Student: The target is the TonB C-terminal domain-containing protein from Hymenobacter sp. DG25B.

Target sequence: MRQNYQTYQSLASTVTLRFRIIIMPDGSIKSSDLLDKEFSTDGTEYSSESSLLLEKEARKAIGTLRFAPANRQDTLLLPMKFNIQ

Starting nanobody: EVQLVESGGGLVQPGGSLRLSCAASGRTSSIYRMGWYRQAPGKGRELVAGIQTSGSNTGYADSVKGRFTISRDNAKNTLYLQMNSLRPEDTAVYYCAFDSVYSPDPMLGDYDYWGQGTLVTVSS

A model of the two together, with the target as the first chain:
Amino acid sequence: MRQNYQTYQSLASTVTLRFRIIIMPDGSIKSSDLLDKEFSTDGTEYSSESSLLLEKEARKAIGTLRFAPANRQDTLLLPMKFNIQ
Amino acid sequence: EVQLVESGGGLVQPGGSLRLSCAASGRTSSIYRMGWYRQAPGKGRELVAGIQTSGSNTGYADSVKGRFTISRDNAKNTLYLQMNSLRPEDTAVYYCAFDSVYSPDPMLGDYDYWGQGTLVTVSS
Repeated sequence: MRQNYQTYQSLASTVTLRFRIIIMPDGSIKSSDLLDKEFSTDGTEYSSESSLLLEKEARKAIGTLRFAPANRQDTLLLPMKFNIQ
Repeated sequence: EVQLVESGGGLVQPGGSLRLSCAASGRTSSIYRMGWYRQAPGKGRELVAGIQTSGSNTGYADSVKGRFTISRDNAKNTLYLQMNSLRPEDTAVYYCAFDSVYSPDPMLGDYDYWGQGTLVTVSS
């Protein structure tokens, strides 16, 4: 594997999905809403099908998050970054 | 606000070991990734190790895999870098860094916030 060239080239294709997550006082998730998608490169070849799969993957990851109990409902604005290759 | 304080740098012979520490204080509940960057004289900054704070996923630069181990003590909000089998090319200022970005790959993309750094010198 040619390390020095591949390292720089392989970092070019990412997407950031920004979610609003509402957290109940017991720490459970009430809702997760996708607010924004930001691609690091030209996404004209990125299919709508692939975008939906990433959103599904992101929501699955959100479901694994654990939050401490608190005195009130809380809002988390969470950027999530994925490699799209 | 989050503050980062690095410690544990110093002078060590090739083949030796050091353990770096980074104490995080303040509003640490918004930290989803922590990691270590290094910058050798005249070189750019390089992310050498990263860890998710919401899980156990870790990642390493190829140049340090098998030699460096990142770990975290959640109770103390402290990040560690165990550096073994040190080489002269590991000589650098090491920076603790964090980000509020979730990623299944903690090495993906640059982190936003940085400490002041701790010097590691590996001299033959």

Tutor: Every structure and outcome here is a computed prediction, with no measurement behind it.

Student: Were the binder to carry S54F, how would it fare against the starting design?

Tutor: Likely far worse. S54, in the binder's CDR2, only grazes target L65, and with phenylalanine there is no reliable bound structure. The ring may be too bulky, though so faint a contact explains little.

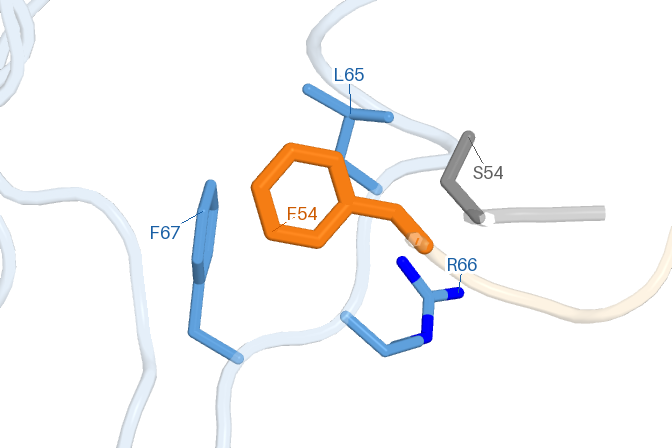
S54F, with the old side chain in gray, the new in orange, and target L65, R66 and F67 in blue. Here and below, any dashes link polar atoms that lie close in one sampled model; the text follows the consensus of the predictions, so the two can differ.

Student: Is the L108F variant a better binder?

Tutor: No, it is predicted to be much poorer. Binder L108, in CDR3, nestles against target T14, K81, F82 and N83, whereas the variant cannot be placed with confidence. Both side chains are hydrophobic, so shape probably matters here.

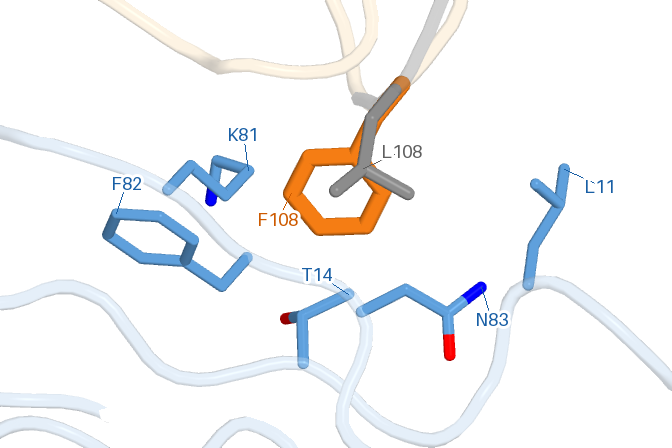
L108F laid onto the earlier pose, near target T14, K81, F82 and N83.

Student: Does Y102F gain or lose affinity?

Tutor: It loses much of its predicted affinity. In CDR3, Y102 lies against target A61, L65, L78 and M80, and its backbone hydrogen-bonds to that of P79 and K81. Removing just the hydroxyl leaves the complex uncertain, which these contacts don't explain.

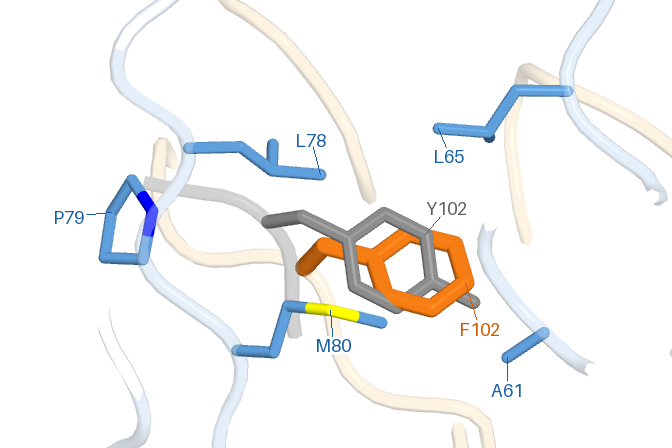
Y102F amid target A61, L65, L78, P79 and M80.

Student: Tighter or looser binding after Y102M?

Tutor: Much looser, as modelled, with no dependable placement. Methionine is hydrophobic, but its flexible chain may not cover the target's nonpolar patch as tyrosine does.

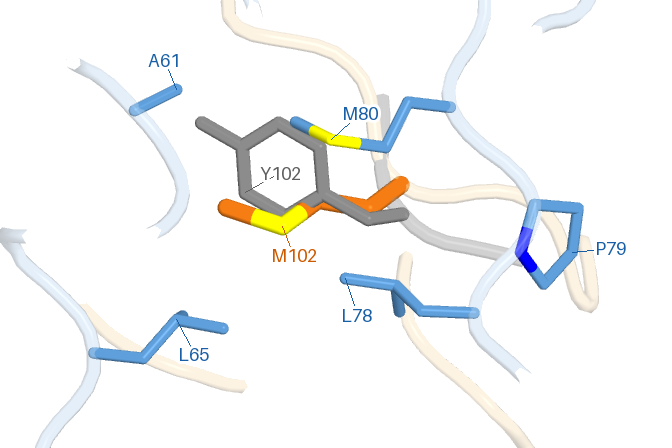
Y102M beside target A61, L65, L78, P79 and M80.

Student: How would the binder fare with Y32D?

Tutor: Likely far worse. Y32, in CDR1, rests on target L76 and L78, and aspartate yields no convincing complex. A short, charged side chain is presumably a poor partner for two leucines.

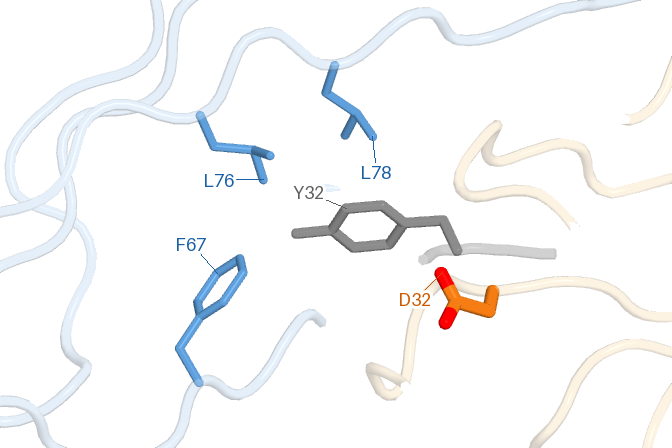
Y32D near target F67, L76 and L78.

Student: Does S103Y make a better binder?

Tutor: No, a much poorer one is predicted. S103, in CDR3, touches target K81 and hydrogen-bonds to its backbone. With tyrosine the binder finds no clear position, perhaps because a ring cannot fit so near the target strand.

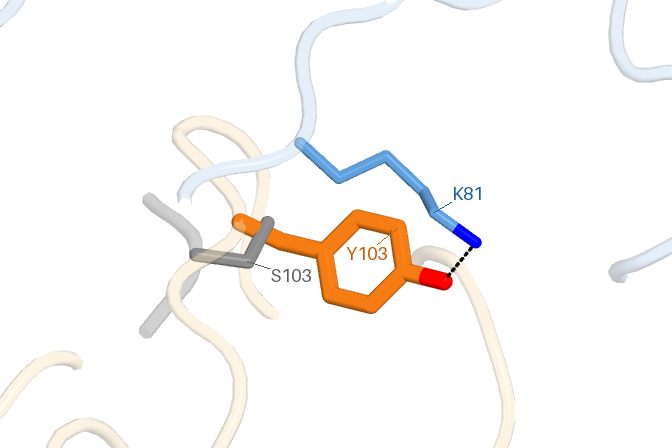
S103Y next to target K81.

Student: Is affinity gained or lost with Y102K?

Tutor: A large loss is expected, and no trustworthy arrangement emerges. Lysine would bring a charge to the nonpolar surface around target L78 and M80, where shedding its water is probably costly.

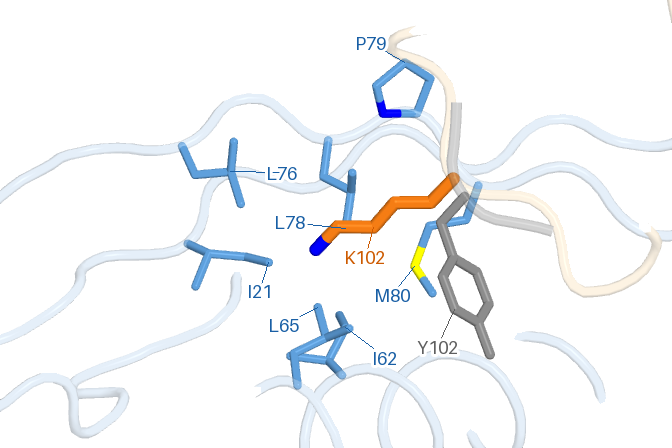
Y102K laid onto the earlier pose, with target residues including L65, L78 and M80.

Student: Tighter or looser with Y102G?

Tutor: Far looser in the prediction, with the binding mode unresolved. Glycine could still form backbone hydrogen bonds, but it offers no side chain for packing and may make the loop floppier.

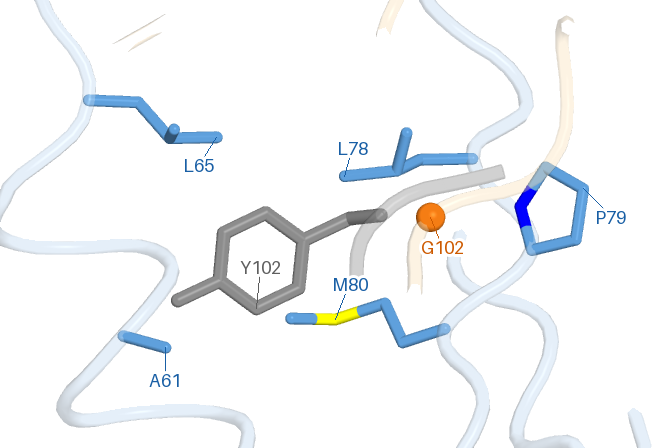
Y102G laid onto the earlier pose, near target A61, L65, L78 and M80.

Student: Were the binder to carry P104D, how would it do?

Tutor: Likely worse. P104, in CDR3, leans on target F82. Aspartate gives up that contact and sits near target E57, so lost packing and repulsion between negative charges may both contribute.

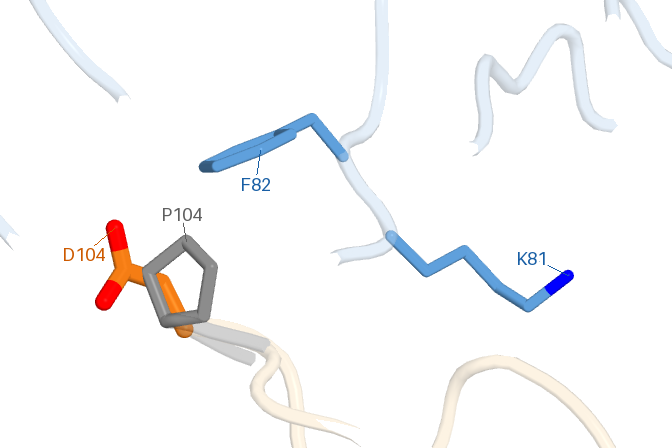
P104D beside target K81 and F82.

Student: Is the P104R version a better binder?

Tutor: No, it is computed to be far poorer, with no credible bound structure. Since either charge hurts, proline's rigidity or its nonpolar fit against target F82 is probably what counts.

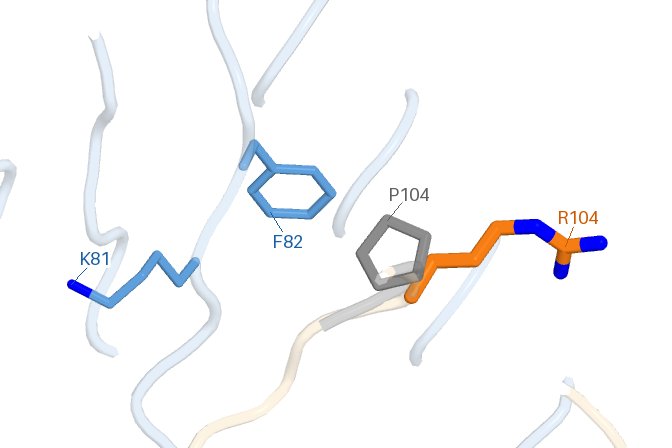
P104R laid onto the earlier pose, by target K81 and F82.

Student: Does V101Y gain or lose affinity?

Tutor: Predicted affinity falls sharply. V101, in CDR3, sits against target P79, while the variant's placement is uncertain. There may be room for a compact side chain but not a ring.

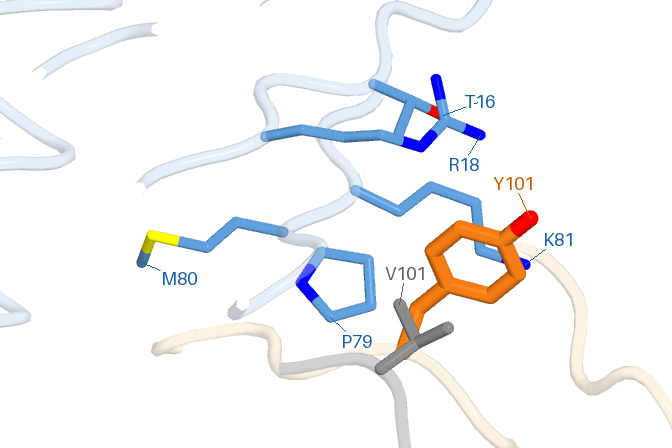
V101Y among target T16, R18, P79, M80 and K81.

Student: Tighter or looser after Y32K?

Tutor: Much looser, as modelled, so the starting design remains the incumbent. Like aspartate, lysine gives no reliable complex, suggesting that target L76 and L78 disfavor a charged neighbor of either sign.

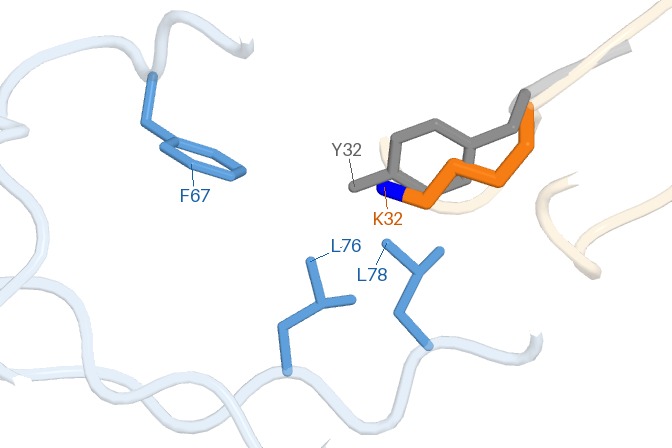
Y32K laid onto the earlier pose, near target F67, L76 and L78.

Student: How would Y32F fare against the incumbent?

Tutor: Likely better. The binder shifts, and F32 keeps the contacts with target L76 and L78 while also reaching L65. Without the polar hydroxyl, the ring probably suits this cluster of leucines more closely. The Y32F variant becomes the incumbent.

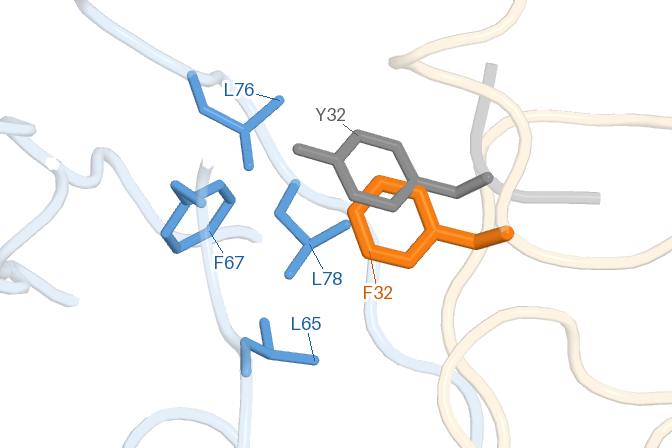
Y32F with target L65, F67, L76 and L78.

Student: Does adding Y102W make a better binder?

Tutor: Yes, it is predicted to bind better. W102 keeps the incumbent's packing against target A61, L78 and M80 and its backbone bonds to P79 and K81, and it adds F82. The binder repositions, bringing its V101 against target K81 too. The larger ring system plausibly covers more of the hydrophobic patch. The incumbent now carries both Y32F and Y102W.

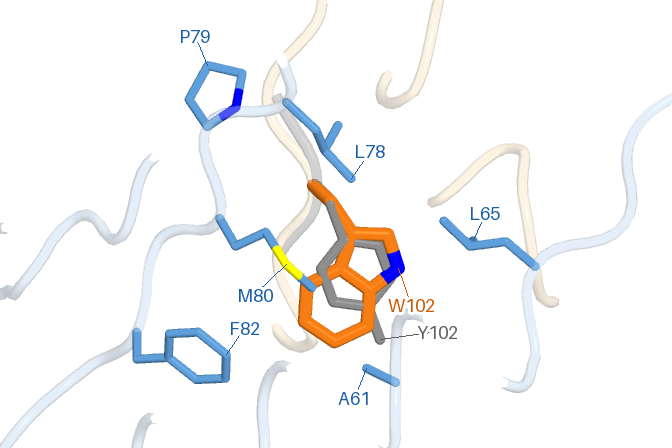
Y102W amid target A61, L65, L78, P79, M80 and F82.

Student: Does L108K gain or lose affinity relative to that incumbent?

Tutor: It is expected to lose a great deal. Where leucine meets target T14, K81, F82 and N83, lysine only brushes N83. As the binder moves, its F32 leaves target L65, its W102 leaves target L78, and its S103 loses the hydrogen bond to target K81. Leucine thus seems to steady the wider interface.

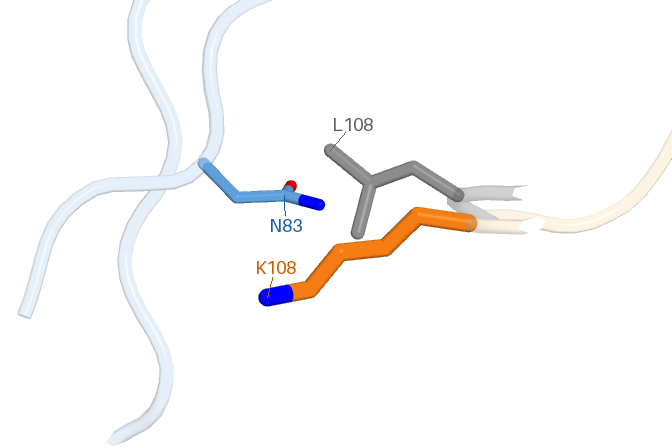
L108K near target N83, with the old binder laid onto the new pose.

Student: Tighter or looser binding after S103P?

Tutor: Far looser, by prediction. Proline has neither a hydroxyl nor a backbone NH to donate, and the hydrogen bond to target K81 gives way to a glancing contact. In the shifted complex, binder F32 loses target L76, and binder W102 trades target L78 and F82 for L65. Binder R27 gains packing and a salt bridge with target D74, apparently too little to compensate.

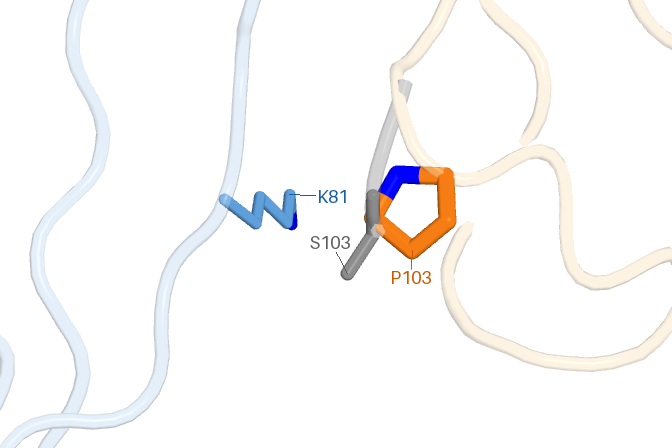
S103P next to target K81.

Student: Were the binder to carry S100A, how would it compare?

Tutor: Likely on par with the incumbent. The binder shifts, but serine and alanine at this CDR3 position both just skim target L78 and P79, so the hydroxyl seems to contribute little. The substitution is not carried forward.

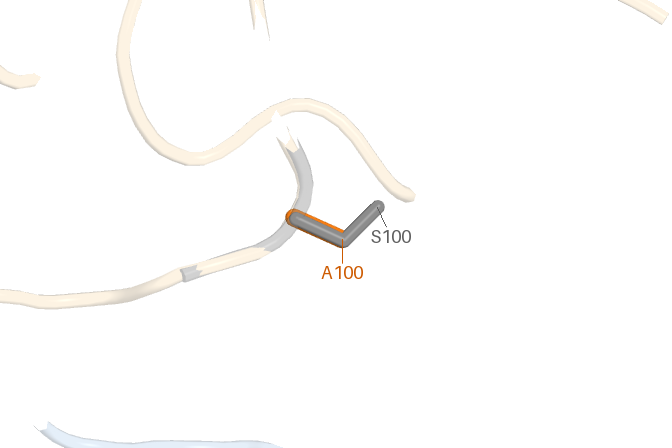
S100A, with no target residue close enough to be drawn.

Student: Is the W102I variant a better binder?

Tutor: No, it is modelled as much poorer. Tryptophan spans target A61, L78, M80 and F82, whereas isoleucine leaves no well-defined complex. Its short, branched side chain probably cannot cover that surface.

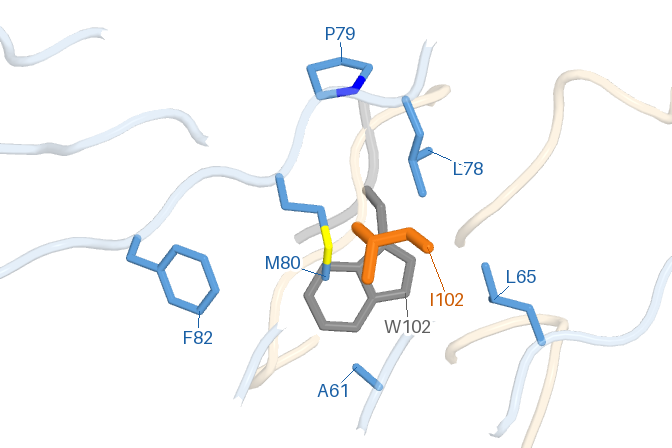
W102I amid target A61, L65, L78, P79, M80 and F82.

Student: Does L108S gain or lose affinity?

Tutor: It loses heavily in predicted affinity. Serine hydrogen-bonds to target N83 but gives up leucine's packing there and against T14, K81 and F82. The binder also moves, and its S103 no longer presses against target K81. A polar bond seems a poor exchange for that nonpolar fit.

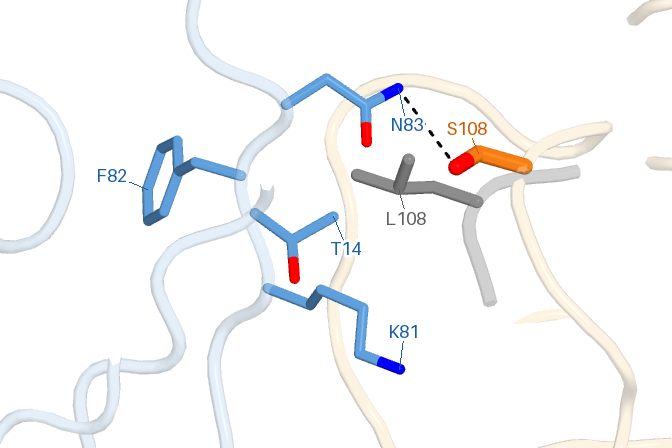
L108S beside target T14, K81, F82 and N83.

Student: Which design is best overall?

Tutor: The incumbent with Y32F and Y102W, which is predicted to bind far better than the starting design and has a confidently modelled interface.

Its sequence: EVQLVESGGGLVQPGGSLRLSCAASGRTSSIFRMGWYRQAPGKGRELVAGIQTSGSNTGYADSVKGRFTISRDNAKNTLYLQMNSLRPEDTAVYYCAFDSVWSPDPMLGDYDYWGQGTLVTVSS

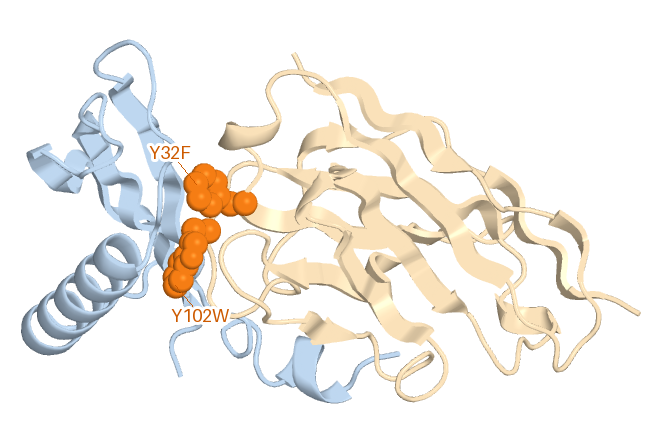
The whole final complex, with the target pale blue, the binder pale orange, and the Y32F and Y102W side chains as orange spheres.

Student: What does this target want from a binder?

Tutor: The predictions favor a CDR3 that pairs with the target's backbone at P79 and K81, surrounded by well-fitted hydrophobic side chains. At binder position 102 they prefer tryptophan, which reaches across target A61, L78, M80 and F82. Tyrosine comes next, and hydrophobicity alone is not enough. At binder position 32 they favor phenylalanine against target L65, L76 and L78.

They also favor keeping the binder's compact V101 against target P79 and K81, its small S103 bonded to the backbone of target K81, its P104 on target F82, and its L108 against target T14 and K81 to N83. Binder position 100 accepts serine or alanine. The predictions argue against charges at binder positions 32, 102, 104 and 108, aromatic bulk at 54, 101, 103 and 108, proline at 103, and giving up the packing of L108 for a hydrogen bond.